Side-chain swaps in a minibinder for phosphomevalonate dehydratase

The target is the small subunit of an archaeal phosphomevalonate dehydratase.

Target sequence: MNIKCRVLSEGVGRGKALVSHEPLSFLGGVDPKTGTIIDPRHPLYGENLKDKILIIPGGKGSTVGSYVIFQLAKNEKAPAAIICKNAEPIIATGAIMAGIPLVDQPEKDVMKIIKNSMEVEVDGYSGIIKTTP

Starting binder sequence: DPRLELMETLVRFLIPALESGSRRLVKRVQRNFLRLLEEVEGPVARRVRRLLRKDRPTVEQAQRALDAVLAAQ

Predicted complex (target, then binder):
């Protein structure tokens, strides 16, 4: 199945899906040294972002949150790609600098279609999310 | 103003990309950052877009654009 989307940070990423219907705040919600989600109230608490296709409605945007995303890549703990319902542009700056593919506005409700651990590829050049249900 | 915060962040990220010496990294960053500013209006945005369109921007040019963004706040 191919799902069209908007590209905010170019690149190709492939990995297992890590899906949440709750937004993720990178500042305070993610440990940039380990890649672990450390917000105990978040449904993905304790999960690790490294090499995953992170699927979230969005993140709470701030310049500091963007630096956390950049730090994840420097620490080799970054997701392989990020899929948002709608990404705030300031969060995209961190993904761009880190070389993390980021897409949003998928044509289909990917958070309902894609389950945790499903294999997903993000083609952040053509704007296509690829998955096999 | 979230638009000025975005533009400040973009220019602050461009500086270490320029300092890396990687022309490939700088071009990728410029291309993707221009996309984020496509619909942002105003003279400060036009100045930041001008910086992002330069073939070989310098750190000094980026710093001057940053100063313009900070002065607008």
């Amino acid at each position: 199945m191919n799902i069209k989307c908007r590209v905010l940070s170019e690149g190709v990423g492939r990995g297992k899906a890590l899906v949440s219907h709750e937004p993720l705040s990178f500042l305070g919600g993610v440990d940039p040294k380990t890649g672990t989600i450390i917000d105990p109230r978040h449904p993905l608490y304790g999960e690790n972002l490294k090499d995953k296709i992170l699927i979230i409605p969005g993140g709470k945007g701030s310049t500091v949150g963007s630096y956390v995303i950049f730090q994840l890549a420097k620490n080799e703990k970054a997701p392989a790609a990020i899929i948002c319902k709608n990404a705030e542009p300031i969060i995209a700056t961190g993904a761009i600098m880190a070389g993390i593919p980021l897409v949003d506005q998928p044509e289909k409700d990917v958070m309902k279609i894609i389950k945790n651990s499903m294999e997903v590829e993000v083609d952040g050049y053509s704007g296509i999310i690829k998955t096999t249900p | 103003d979230p638009r000025l915060e975005l533009m400040e962040t973009l220019v602050r990220f461009l500086i270490p990309a320029l300092e890396s010496g990687s022309r490939r990294l700088v071009k990728r960053v410029q291309r993707n950052f221009l996309r984020l500013l496509e619909e942002v209006e105003g003279p400060v945005a036009r100045r930041v877009r001008r910086l992002l369109r330069k073939d070989r921007p310098t750190v000094e040019q980026a710093q001057r654009a940053l100063d313009a963004v900070l002065a607008a706040q």

All structures and binding outcomes here are computed predictions, not laboratory measurements.

In the binder's first helix, F13 lies against the target's S66, F70, T93, G94 and M97. Does F13M push predicted affinity up or down? Down. The candidate has no reliable placement on the target. A flexible methionine probably cannot cover this patch as a broad aromatic ring does.

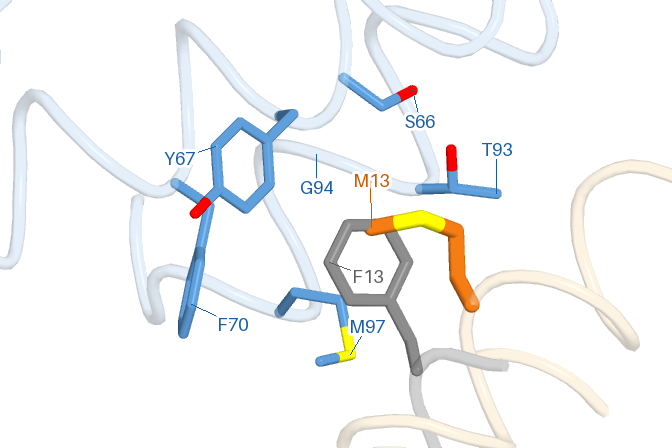
F13M is shown with the old side chain in gray, the new one in orange, and target residues S66, Y67, F70, T93, G94 and M97 in blue. Each close-up shows one of several predicted models, with close polar atoms joined by dashes; some don't hold up in repeat predictions, and the text doesn't count them.

The binder's T9, a turn earlier, hydrogen-bonds to target T63 and touches T63, I90 and T93. How would a candidate carrying T9H fare against the starting design? Likely far worse. Its binding position is uncertain, so the cause can only be inferred: a histidine ring may be too bulky for the space threonine occupies.

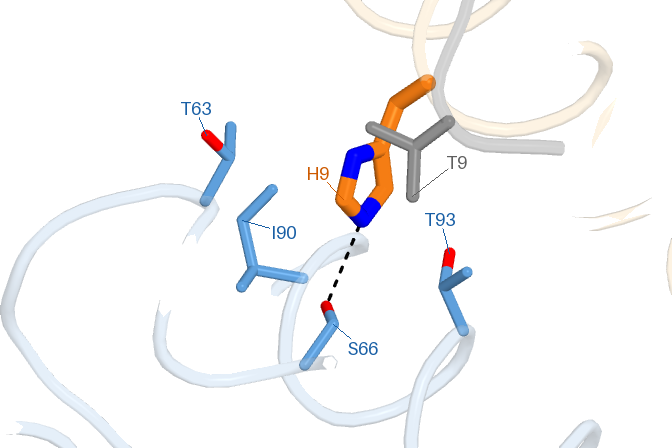
T9H is shown with target residues T63, S66, I90 and T93.

Also in the first helix, binder L6 rests on the target's P89 and I90. Is L6I a help, a hindrance or neither for predicted binding? A large hindrance, and no dependable bound arrangement emerges. The two side chains are equally large and both hydrophobic, which suggests that shape matters: isoleucine branches closer to the backbone.

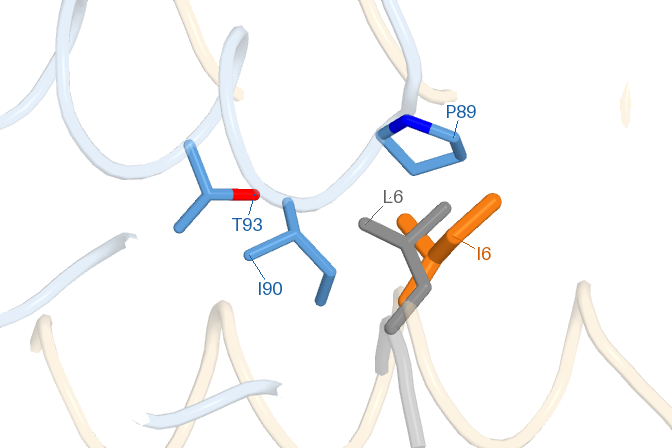
L6I appears beside target residues P89, I90 and T93.

Next door, binder E5 hydrogen-bonds to the backbone and side chain of target T63 and touches I90. Is E5R predicted to disrupt association? Yes, severely. The candidate cannot be placed with confidence. Arginine cannot accept hydrogen bonds as glutamate does, and this particular design may have too little grip elsewhere to absorb the change.

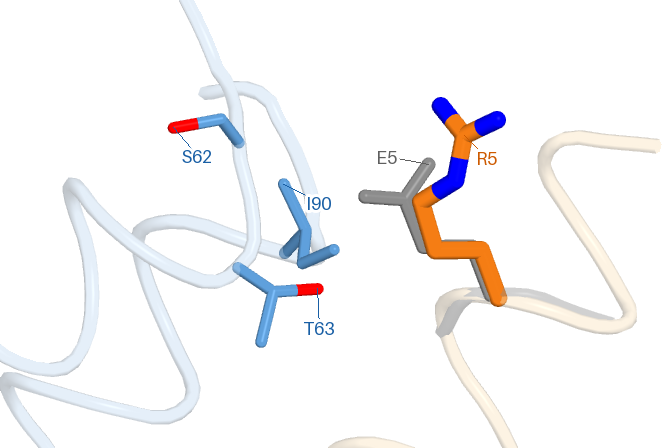
E5R is laid onto the earlier design's pose, near target residues S62, T63 and I90.

In the binder's second helix, F33 contacts the target's T93 and I96. Is F33L expected to increase affinity? No, a decrease is expected. The leucine makes no lasting contact, and the binder shifts. Its E5 trades target T63 and I90 for P89, its L10 reaches target I96, and its R3 comes near the like-charged target R6. The larger ring seems to help hold the binder in register.

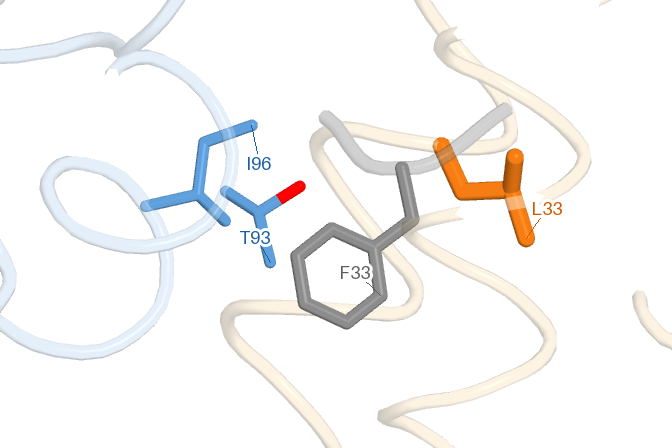
F33L is shown with target residues T93 and I96.

Binder P16, in the first helix, touches target M97. Does P16I make the modelled binding better? Yes, predicted binding rises greatly, and this candidate becomes the best design so far. The isoleucine keeps M97 and also reaches target F70. It probably covers this hydrophobic patch more fully, and it restores the backbone hydrogen-bond donor that proline denies a helix.

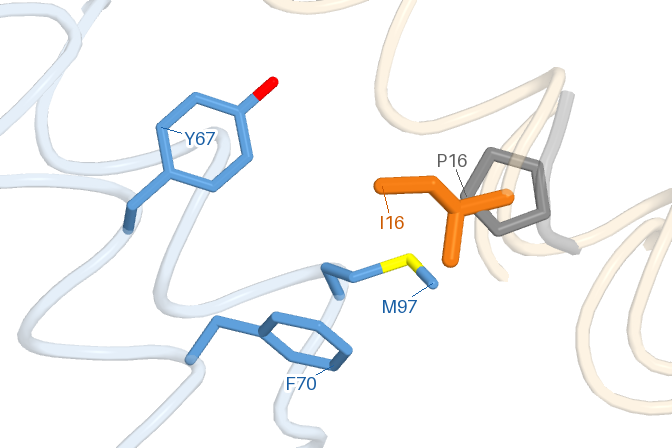
P16I appears with target residues Y67, F70 and M97.

With P16I in place, L10 in the binder's first helix only grazes target T93. Which way does L10I move predicted affinity? Up, and the swap is carried forward. The isoleucine settles against T93, and binder V29 gains contact with target I96, although binder E5 and T9 stop packing against target I90 and T63, respectively. Branching near the backbone may put bulk where T93 can meet it.

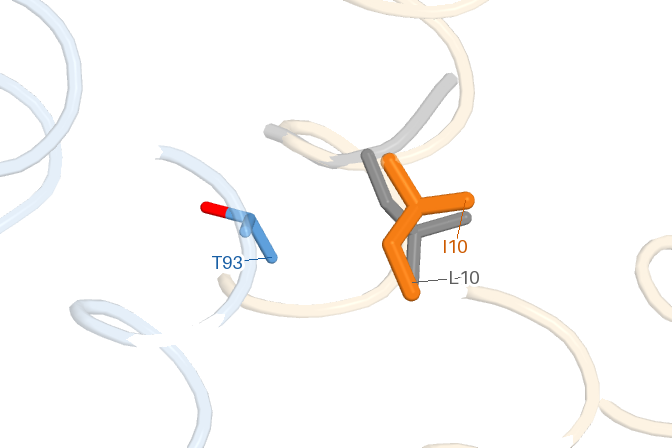
L10I is shown beside target residue T93.

Binder T9 now hydrogen-bonds to target T63 and leans on I90 and T93. Were the binder to carry T9Y, how would it compare with the best design so far? Likely far worse. Yet the tyrosine hydrogen-bonds to target T63 and the backbones of T63 and V64, and touches T63, S66, Y67, I90 and T93, while binder I10 loses target T93. These contacts hardly explain the drop. As with histidine, a large ring may fit poorly here.

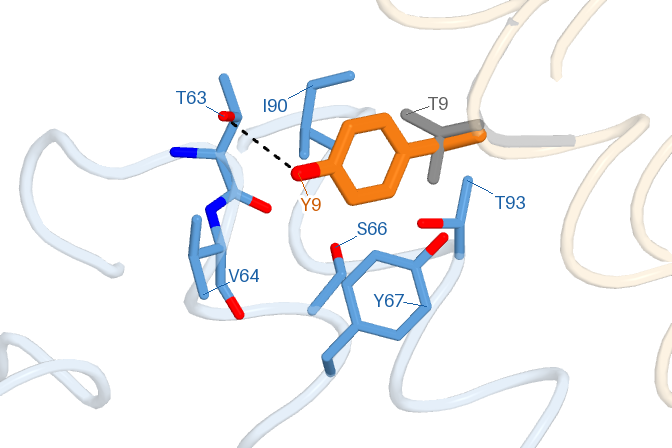
T9Y appears among target residues T63, V64, S66, Y67, I90 and T93.

In the best design so far, first-helix E5 has a hydrogen bond to target T63. What is the verdict on E5R in this setting: help, hindrance or neither? Neither, by prediction, and it is not kept. The arginine gives up the bond and merely brushes target I90. The same swap was very costly in the starting design, so the packing added since then may make this position less important.

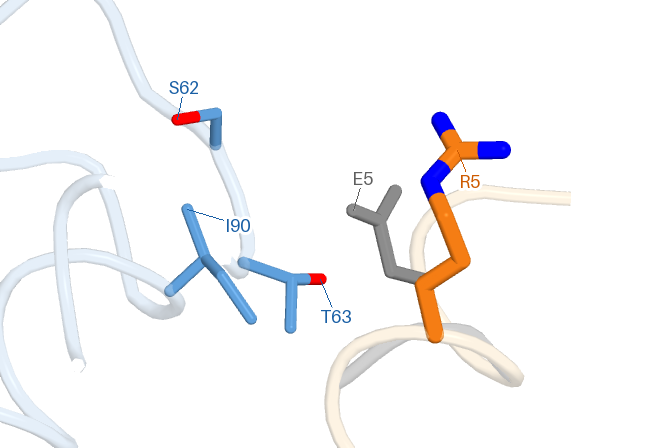
E5R is shown with target residues S62, T63 and I90.

L25, in the binder's second helix, has only glancing contact with target M97. Does L25P disrupt the modelled association? No, it is predicted to be about the same, and leucine stays. The proline has no stable target contact, binder N32 gains a hydrogen bond to target E10, and binder V29 loses target I96. Proline may be tolerated because it sits early in the helix, at the fringe of the interface.

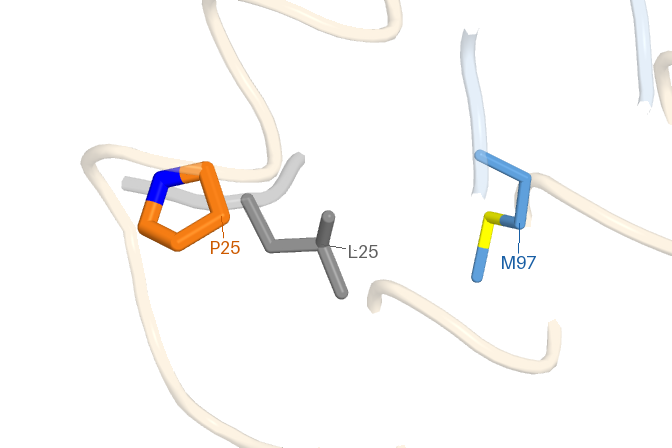
L25P appears near target residue M97.

Farther along that helix, binder L36 sits against the target's A92, T93 and I96. Should L36Y be expected to raise affinity? No, a large decrease is expected. The tyrosine touches target L8, P89 and A92 but leaves T93 and I96. Binder T9 also loses its bond to target T63 and its contact with I90, and binder F13 loses target G94. The bigger side chain seems to unseat the neighboring helix.

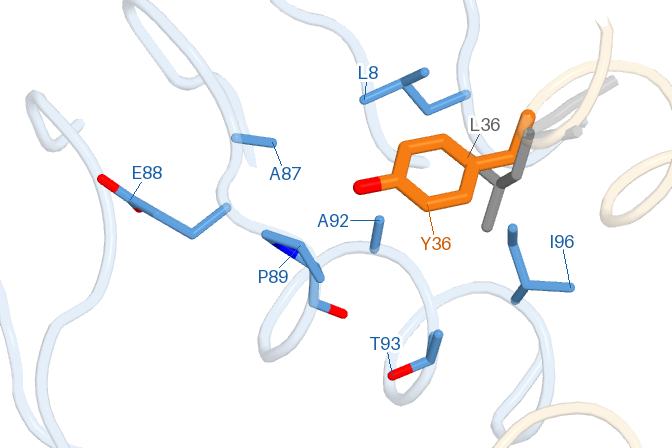
L36Y is shown with target residues including L8, P89, A92, T93 and I96.

Take the same binder leucine, resting on target A92, T93 and I96. Does L36M improve predicted binding? No, the candidate is predicted to bind worse. Methionine keeps those partners and adds target P89, while binder T9 loses target T93. Together with the tyrosine result, this suggests that leucine's compact shape suits the site better than a longer reach.

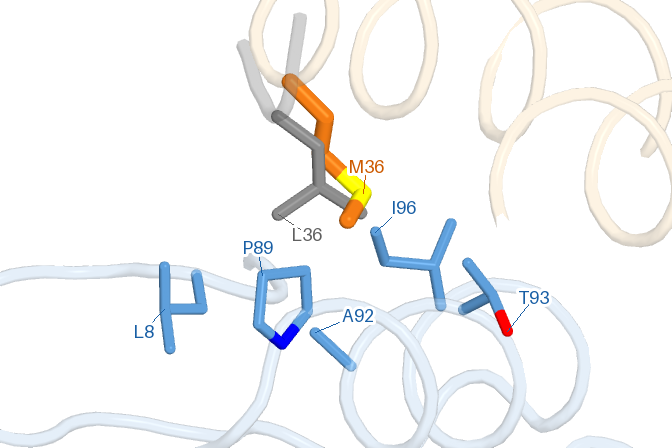
L36M appears with target residues L8, P89, A92, T93 and I96.

Back in the first helix, binder E5 hydrogen-bonds to target T63. Does E5Q send predicted affinity up or down? Neither way, it seems, and glutamate stays. The glutamine only skims target T63 and I90, and binder T9 loses its own bond to T63. These hydrogen bonds apparently contribute little in this design.

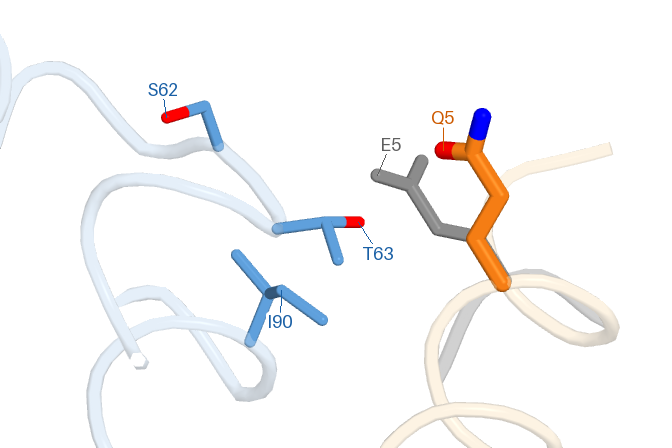
E5Q is shown beside target residues S62, T63 and I90.

V29, in the binder's second helix, nestles against target I96 and M97. How would a candidate with V29E fare relative to the best design so far? Likely far worse. The glutamate scarcely reaches either residue, binder T9 loses target T93, and binder F13 loses target F70 and G94. A charge facing hydrophobic side chains is probably costly because it sheds water without finding a polar partner.

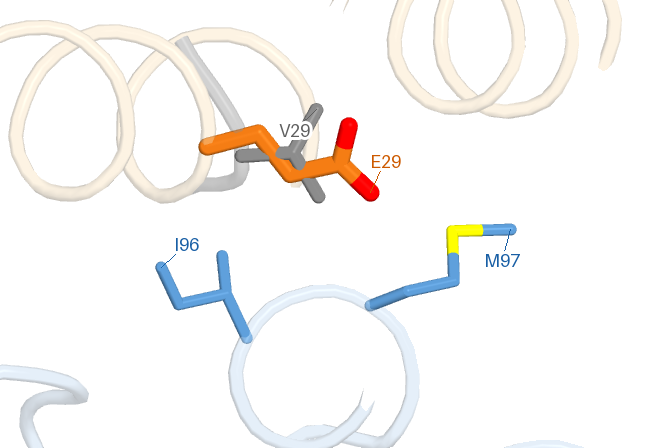
V29E appears with target residues I96 and M97.

Binder T58 lies in a loop and has no persistent contact with the target. Does T58D help predicted binding, hinder it or do neither? Neither, really, and it is not carried forward. The aspartate makes no lasting contact either, so the position is presumably too remote to matter much.

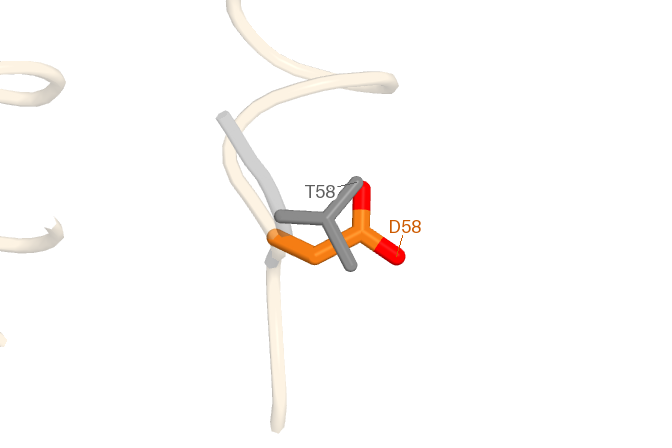
T58D is shown with no target residue close enough to draw.

F13, in the binder's first helix, now spans the target's S66, Y67, F70, T93, G94 and M97. Is F13S predicted to disrupt association? Yes, it is. Serine retains only M97. Binder F33 picks up target M97, but binder A17 loses it, and binder I10 and L36 both lose target T93. As the methionine swap also suggests, this patch seems to need a broad hydrophobic ring.

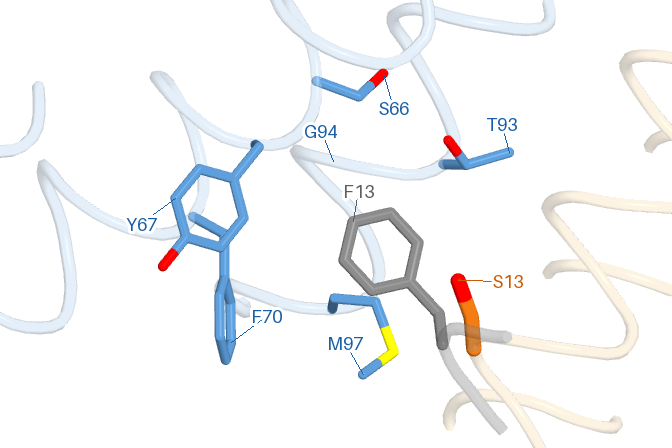
F13S appears among target residues S66, Y67, F70, T93, G94 and M97.

Consider binder V29 again, against target I96 and M97. Is V29F expected to increase affinity? No, a steep fall is expected. Phenylalanine touches the same residues, but binder F13 loses target F70 and G94, and binder A17 loses target M97. The ring may wedge the first helix away. Alongside V29E, this points to a site for something both small and nonpolar.

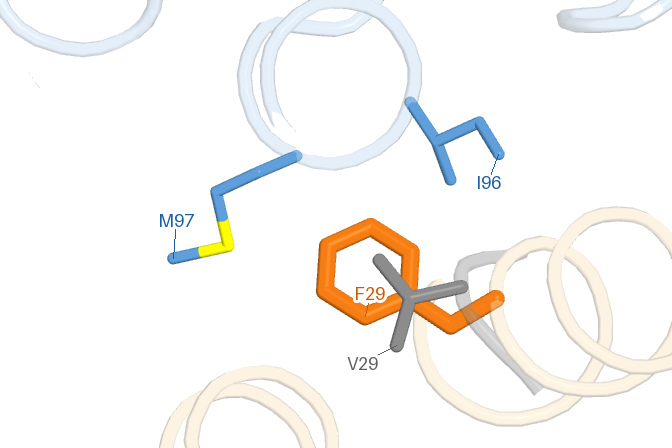
V29F is shown with target residues I96 and M97.

In the second helix, binder N32 hydrogen-bonds to the backbone of target E10 and touches E10 and I96. Does N32Q make predicted binding better? Yes, it goes up, and this candidate becomes the best design so far. Glutamine keeps the same contacts, while binder E5 regains its packing against target I90, and binder T9 against target T63. The local contacts do not explain the gain, though the extra length may let the first helix settle more comfortably.

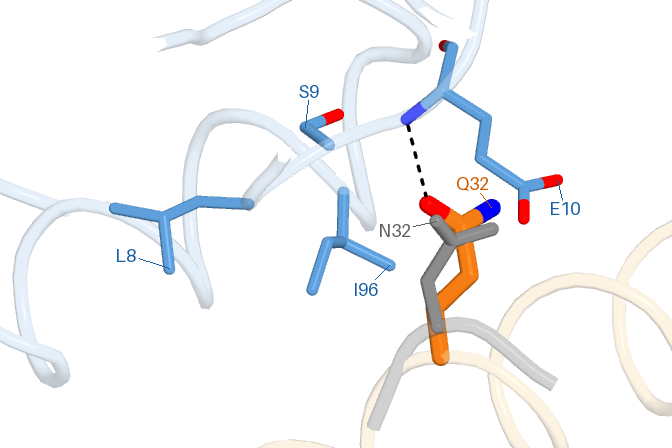
N32Q appears beside target residues L8, S9, E10 and I96.

Binder E5, in the first helix, now hydrogen-bonds to both the backbone and side chain of target T63 and touches I90. Does E5D push predicted affinity up or down? In neither direction, it seems, so glutamate remains. The shorter aspartate makes only faint contact with T63 and I90, again suggesting that these bonds are dispensable once the rest of the interface fits well.

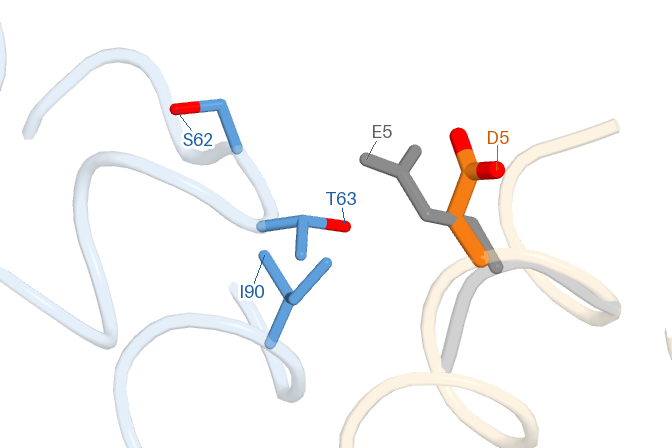
E5D is shown with target residues S62, T63 and I90.

The best design overall carries L10I, P16I and N32Q. It is predicted to bind far better than the starting design, and its interface is modelled with confidence.

Final binder sequence: DPRLELMETIVRFLIIALESGSRRLVKRVQRQFLRLLEEVEGPVARRVRRLLRKDRPTVEQAQRALDAVLAAQ

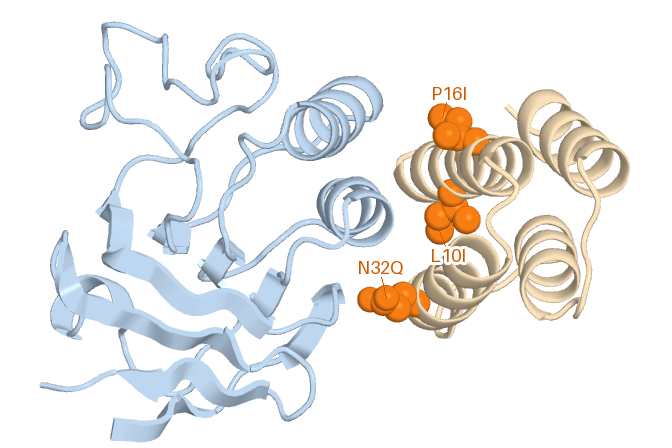
The whole final complex is shown with the target in pale blue, the binder in pale orange and the side chains that differ from the start as orange spheres.

The predictions favor a binder whose first and second helices fit closely over the target's largely hydrophobic surface around F70, I90, T93, I96 and M97. On the binder's first helix, that means leucine at 6, a small threonine at 9, phenylalanine at 13 and isoleucines at 10 and 16. On the second, it means a small nonpolar valine at 29, glutamine at 32, phenylalanine at 33 and leucine at 36. In the modelled complex, binder R31 and R35 also form salt bridges with target E10, and binder R28 hydrogen-bonds to the backbone of target I96, though no candidate tests their value.

The predictions disfavor rings at binder positions 9, 29 and 36, a negative charge at 29, and removal of the rings at 13 and 33. Even the mild swaps L6I and L36M lower predicted binding. Positions 25 and 58 tolerate the swaps tried, as does position 5 once packing elsewhere is improved. Above all, the predictions favor side chains that fit their own site without disturbing their neighbors, even over ones that touch more of the target.